Designing a nanobody against a Conyzicola lipoprotein

The target was a lipoprotein from Conyzicola, or possibly one domain of it: MLVSALAASGCAPEGPKADEKPSPTATPLFASDEEALAAAEEAYAAYVQLTDAILAAGGSGIERLGEVAAGQQLRTDADEIGELATLGYRTVGQTTFSDFALQGYDRDGADGIAVVTAYVCEDVSGVDVLDANGISVVEVSRPDRAKYEVTFDSATPASSQLLVSLRQPWVEPEC

The starting nanobody, numbered sequentially along its chain, was: EVQLVESGGGVVQPGGSLRLSCVASRILSDDAYMAWYRQTPGNQRDWLATIVGDSITSYADSVKGRFTVSRDNAKNTVYLQMNSLRPEDTALYYCRDLYFNYWGQGTLVTVSS

Here is the predicted structure of the unmutated complex.
């Protein structure tokens, strides 16, 4: 009766260690700065259009914000829209933008974070914010235009579709 | 920083059900946007479902009515209940925290006889 299962010394395969290397540069999401800028501008247009629509609807559709935003910008917008919705506020009119310009495109970004950064001038002169009684709460001192630095992430790994991940006020050059 | 770990994948027959779990390494905020995606070889990840907070949900047309996303705050976990599974649901399934743009490593679901 043979019971010894041999403890054959197998080779324990030793996983290669993590020197991780060398995944060399992955294929860039865009072939040129011009393509990266165009993708970012398209993503910004979608972002402005959807956020305007959600605000005009008093917060309805807020679950769709993840289609155009991620990261810190998603948190900021969700918090702001949620607060306005709780107060019964909504907007009328549409935000426009111009002077969209590339600050940088990270061809080697491995994780799809901060793939493109751009500057933009937003114009809110056509946008009103109404309280629950339909009365404007916009202060007369609100500037019509403001400049932002905007950061974009890929929508999913290796996707050339971008999402807005951060908008920070920017002062120079002025709009 | 959040790490997300999916589990619950496996092999199941057509018409069967599975529940996937996504456990976060830190407490998720009460209003977090959490989502499920899936990926087949050679394709980009496809969005399936989003849950905002613990109750506001949205679904892709391909899974609406069959999949349900939910969240258990006491366990810091997001679930994907998958019913009426079909062979075309075979994929690697990912959880994502959209607030911090983090992904899990994926869990494999295979639907085959």

All structures and binding outcomes here were predicted by computer rather than measured.

Mutant 1. Leucine in place of the binder's Ile56, in CDR2, was expected to strengthen the complex. Isoleucine had rested against Glu63 on a target helix, while leucine only grazed that residue and its neighbor Ile62. These lighter contacts did not explain the gain. The mutant became the parent, the design on which further substitutions were made.

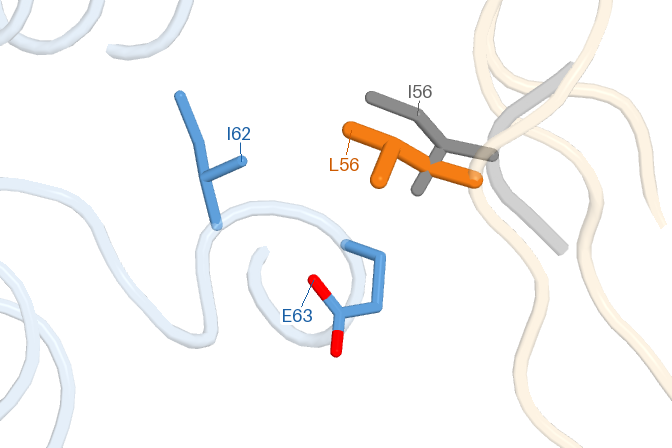
Leucine in place of Ile56 near the target's Ile62 and Glu63, with the old side chain gray, the new one orange and target residues blue. Each close-up shows one of several predicted models, with close polar atoms joined by dashes; only those that persist from model to model count as bonds in the text.

Mutant 2. Serine in place of Leu98, in CDR3, probably lowered affinity sharply, according to the model. The backbone hydrogen bond to the target's Gly71 survived, but the binder's Arg96 lost its hydrogen bond to Ala155, Tyr99 lost its bond to Arg75, and Phe100 came away from Arg75. A small polar side chain may have given the loop too little support.

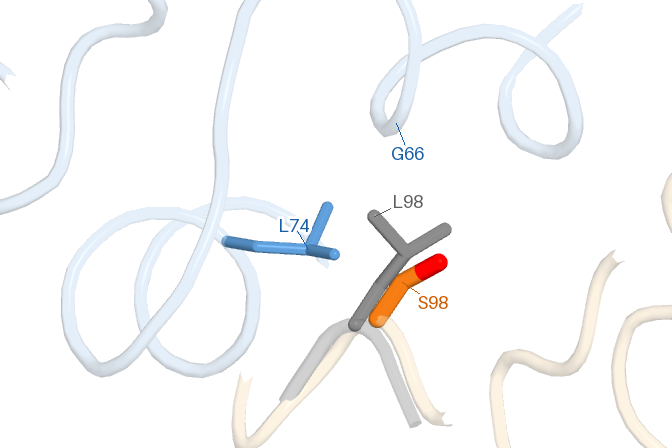
Serine in place of Leu98, with the target's Gly66 and Leu74.

Mutant 3. With lysine in place of Tyr99, also in CDR3, the binder's predicted hold was much weaker. Tyrosine had lain against the target's Leu74 and Arg75, its backbone hydrogen-bonded to the latter. The mutant could not be placed reliably, perhaps because a flat ring had given way to a flexible positive side chain beside a positive arginine.

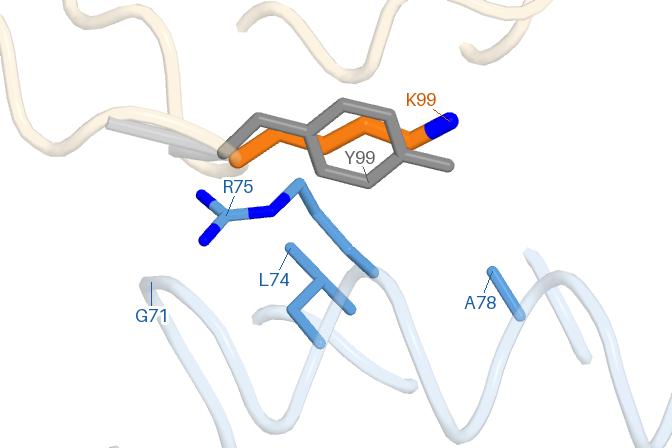
Lysine in place of Tyr99, with the target's Gly71, Leu74, Arg75 and Ala78.

Mutant 4. The binder bearing leucine in place of Tyr99 and serine in place of Asn101 was predicted to stick less well than the parent. Leucine preserved tyrosine's contacts with the target's Leu74 and Arg75, but the shorter serine lost asparagine's hydrogen bond to Asp153, on a target strand. The binder's Tyr33 also slipped off Leu65. The missing bond was a plausible cause, though neither substitution was tried alone.

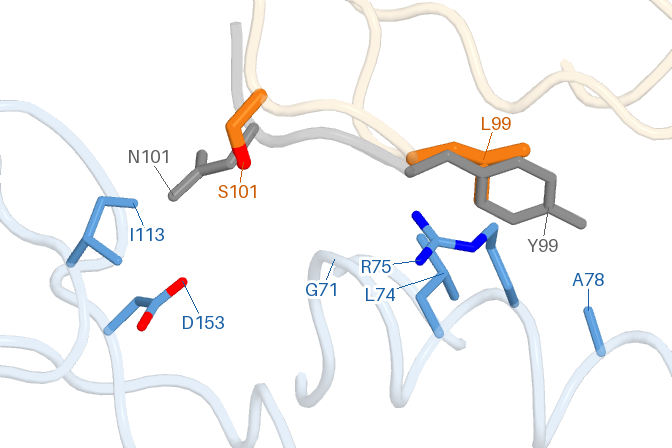
Leucine in place of Tyr99 and serine in place of Asn101, with target residues including Leu74, Arg75 and Asp153.

Mutant 5. Tryptophan in place of Tyr99 made the binder far less sticky in the prediction. No dependable pose emerged to compare with tyrosine's fit against the target's Leu74 and Arg75. Being aromatic was evidently not enough, and the double ring may have been too bulky.

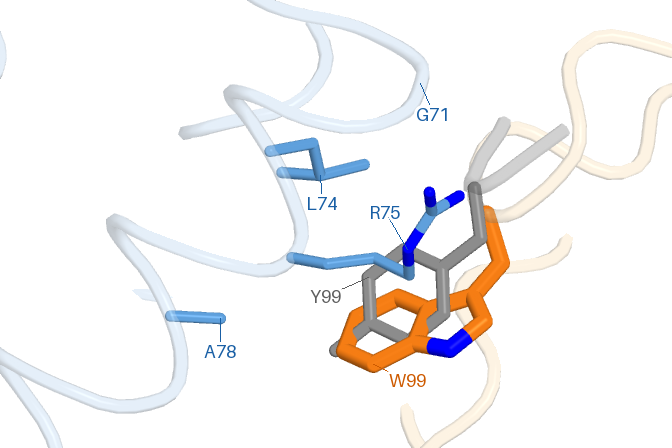
Tryptophan in place of Tyr99, with the target's Gly71, Leu74, Arg75 and Ala78.

Mutant 6. For isoleucine in place of Leu98, predicted binding was steeply down, and the binder's position became uncertain. Isoleucine matches leucine in size but branches right beside the backbone, which might have disturbed the main-chain hydrogen bond to the target's Gly71.

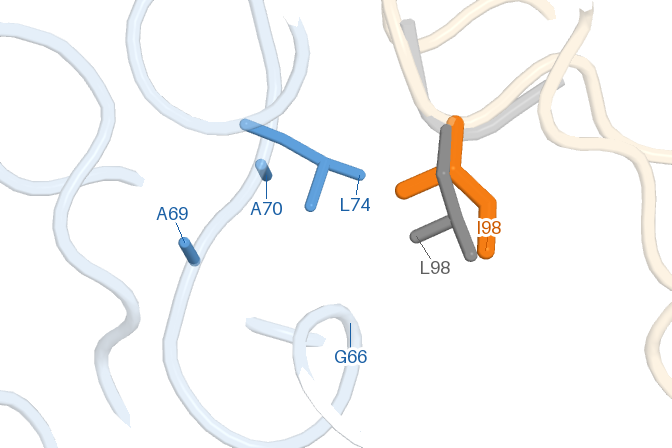
Isoleucine in place of Leu98, with the target's Gly66, Ala69, Ala70 and Leu74.

Mutant 7. Alanine in place of Tyr33, together with phenylalanine in place of Tyr99, was expected to weaken the complex greatly. In the parent, Tyr33 of CDR1 hydrogen-bonded to the backbone of the target's Ile62 and nestled against Glu63, Leu65, Leu74 and Ala78. Alanine removed that whole ring, while phenylalanine removed only a hydroxyl from the residue facing Leu74 and Arg75. With no trustworthy pose, their effects could not be separated.

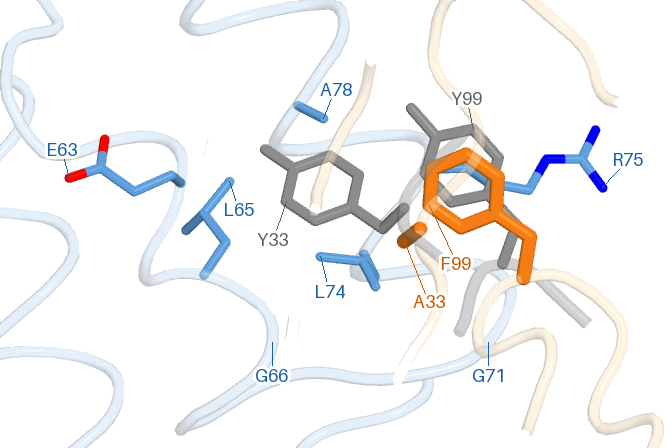
Alanine in place of Tyr33 and phenylalanine in place of Tyr99, with target residues including Glu63, Leu65, Leu74 and Arg75.

Mutant 8. According to the model, valine in place of Tyr33 probably cut affinity severely, and it left the docking unresolved. Valine is hydrophobic, but it was presumably too short to span the patch from the target's Glu63 to Leu74 as the ring had.

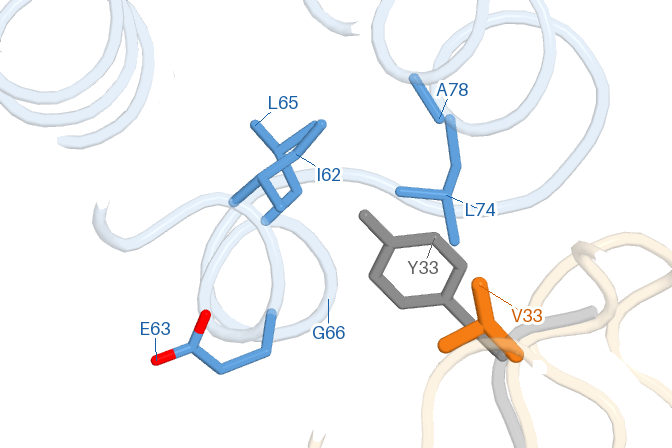
Valine in place of Tyr33, overlaid on the parent's pose, with target residues including Glu63, Leu65, Leu74 and Ala78.

Mutant 9. With histidine in place of Asp31 and isoleucine in place of Asn101, the modelled grip was much weaker. Histidine removed a CDR1 negative charge near the target's like-charged Asp79, but isoleucine could not supply asparagine's hydrogen bond to Asp153. No reliable pose was found, and either substitution could have been responsible.

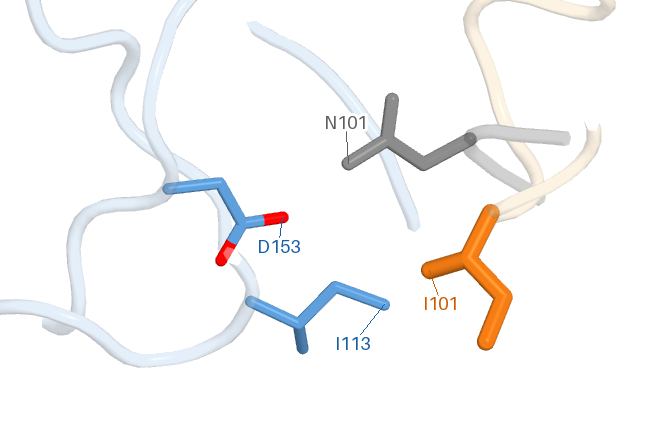
Isoleucine in place of Asn101, overlaid on the parent's pose, with the target's Ile113 and Asp153.

Mutant 10. The binder carrying tryptophan in place of Tyr33 was predicted to stick worse than the parent. Tryptophan covered the same target patch and leaned on Ile62, but no longer hydrogen-bonded to it, and the binder's Phe100 lost touch with Arg75. The larger ring may have nudged the binder out of its fit.

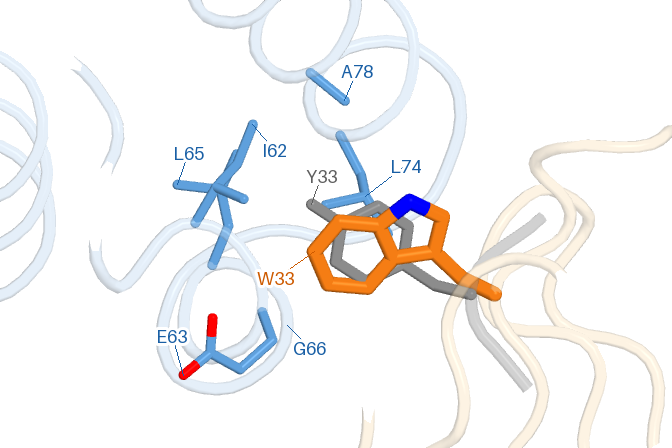
Tryptophan in place of Tyr33, with target residues including Ile62, Glu63, Leu65 and Leu74.

Mutant 11. Lysine in place of Val52, in CDR2, left the modelled binder far less sticky, with no settled position. Valine had sat against the target's Glu63. Lysine offered that glutamate an opposite charge, but the spot may have been too tight for a long, charged side chain.

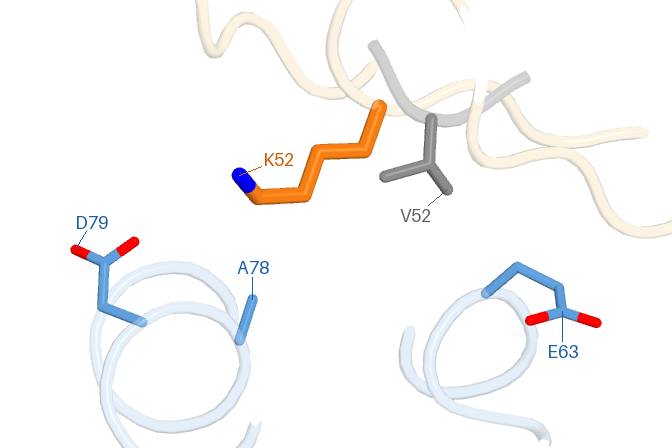
Lysine in place of Val52, with the target's Glu63, Ala78 and Asp79.

Mutant 12. The forecast for glycine in place of Tyr33 plus glutamate in place of Arg96 was a large drop in binding. Glycine stripped away the ring that lay against the target's helices, and glutamate reversed the charge of the CDR3 residue that had hydrogen-bonded to the backbone of the target's Ala155. Either could have accounted for the lack of a credible pose.

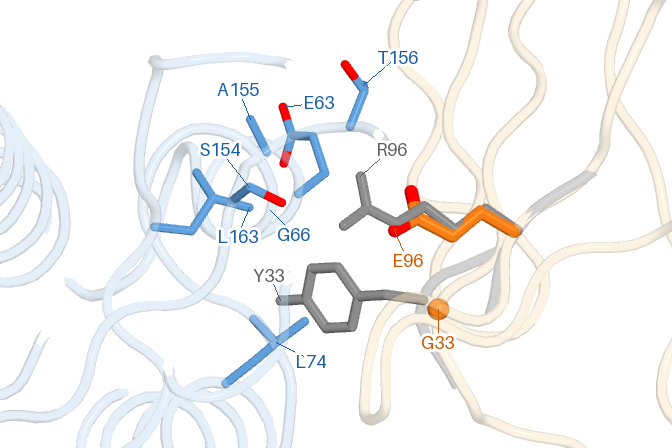
Glycine in place of Tyr33 and glutamate in place of Arg96, overlaid on the parent's pose, with target residues including Glu63, Leu74 and Ala155.

Mutant 13. Glutamine in place of Arg96 was expected to weaken the complex. It only brushed the target's Ala155, where the longer arginine had made a hydrogen bond. The binder's Leu98 gained contact with the target's Gly66 and Leu74, apparently too little to compensate. Leu56 remained the only substitution carried forward.

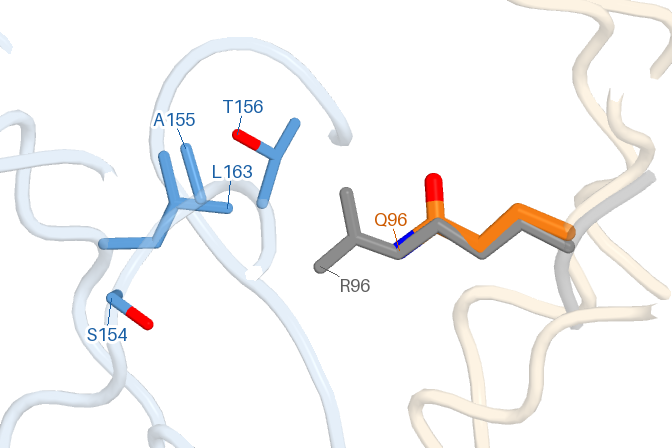
Glutamine in place of Arg96, with the target's Ser154, Ala155, Thr156 and Leu163.

Mutant 14. Glutamate in place of Asp54, along with tyrosine in place of Leu98, probably raised affinity, by the model's estimate. Position 54, in CDR2, had no lasting target contact before or after. Tyr98 kept the backbone bond to Gly71 and settled against the target's Gly66, Ala70 and Leu74, where glycine and alanine plausibly left room for a ring. The binder's Tyr33 gained hydrogen bonds to the backbone of Glu63, Leu65 and Gly66 but left Ala78, and Tyr99 lost its bond to Arg75. The contacts changed around Tyr98, though neither substitution was isolated. Both entered the new parent.

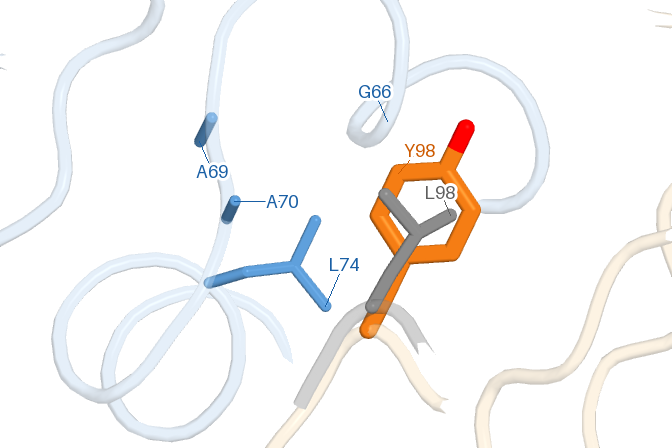
Tyrosine in place of Leu98, with the target's Gly66, Ala69, Ala70 and Leu74.

Mutant 15. With phenylalanine in place of Tyr33, the predicted hold was stronger. The ring stayed against the target's Glu63, Leu65 and Leu74, while the contact with Gly66 and all of tyrosine's hydrogen bonds to the target backbone disappeared. This suggested that the ring's fit mattered most, and that the hydroxyl's bonds had not repaid the cost of taking it out of water. This mutant became the parent.

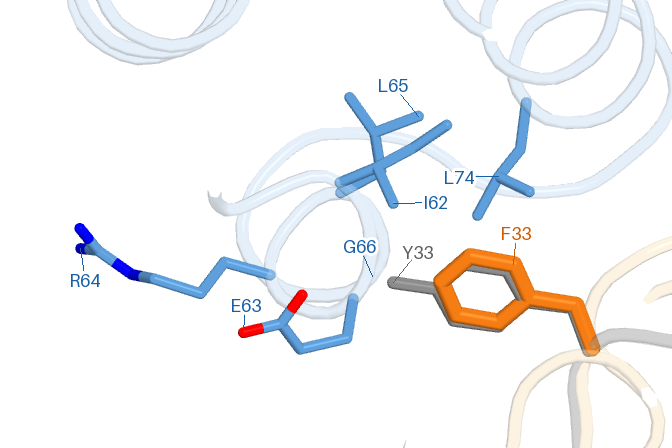
Phenylalanine in place of Tyr33, with target residues including Ile62, Glu63, Leu65 and Leu74.

Mutant 16. The binder with isoleucine in place of both Phe33 and Tyr98 was predicted to stick far worse than the parent, and could not be docked with any certainty. Both rings had touched the target's Leu74, with Phe33 also meeting Glu63 and Leu65, and Tyr98 meeting Gly66. The drop echoed those seen with Val33 and Ile98 alone, suggesting that branching next to the backbone suited neither site.

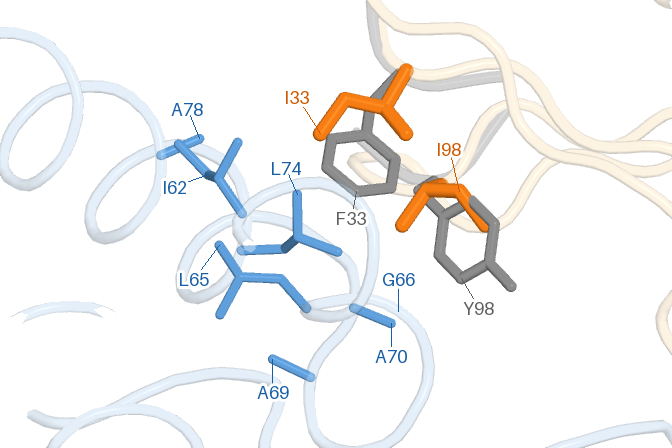
Isoleucine in place of Phe33 and Tyr98, overlaid on the parent's pose, with target residues including Leu65, Gly66, Ala70 and Leu74.

The best design was mutant 15, which carried Phe33, Glu54, Leu56 and Tyr98. It was predicted, with a confidently modelled interface, to bind far better than the start. Its sequence was: EVQLVESGGGVVQPGGSLRLSCVASRILSDDAFMAWYRQTPGNQRDWLATIVGESLTSYADSVKGRFTVSRDNAKNTVYLQMNSLRPEDTALYYCRDYYFNYWGQGTLVTVSS

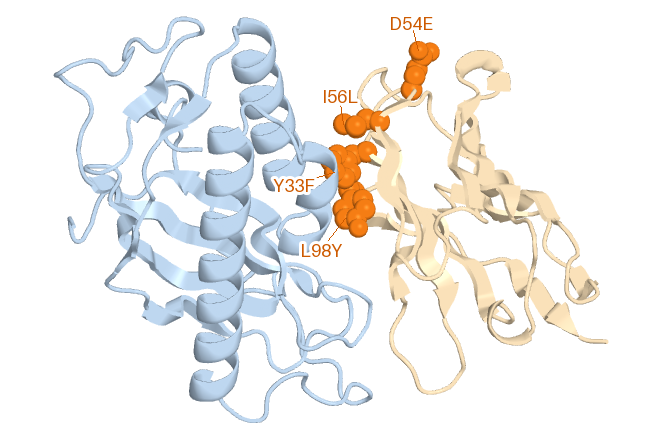
The final complex, with the target pale blue, the binder pale orange and side chains that differ from the start shown as orange spheres.

The predictions favored three aromatic binder residues around the target's Leu74: phenylalanine at 33, tyrosine at 98 (tested only alongside Glu54) and tyrosine at 99, which also met Arg75. Beside them, compact hydrophobic Val52 and Leu56 rested on Glu63. The favored polar anchors were the backbone of residue 98 bonding to Gly71, a long Arg96 reaching Ala155, and Asn101 bonding to Asp153, although Asn101 was never changed alone. The binder's Asp31 ended up in a salt bridge with Arg75, despite lying near Asp79. Framework residues Tyr37, Gln44, Arg45 and Trp103, all left untested, covered the target loop at Thr156, Pro157 and Ser159.

The predictions argued against small side chains at 33 and 98, valine at 33, isoleucine at 98, tryptophan at 33 or 99, lysine at 52 or 99, and shortening Arg96. On the target's helical patch, they favored a well-sized ring over extra bulk or extra hydrogen bonds.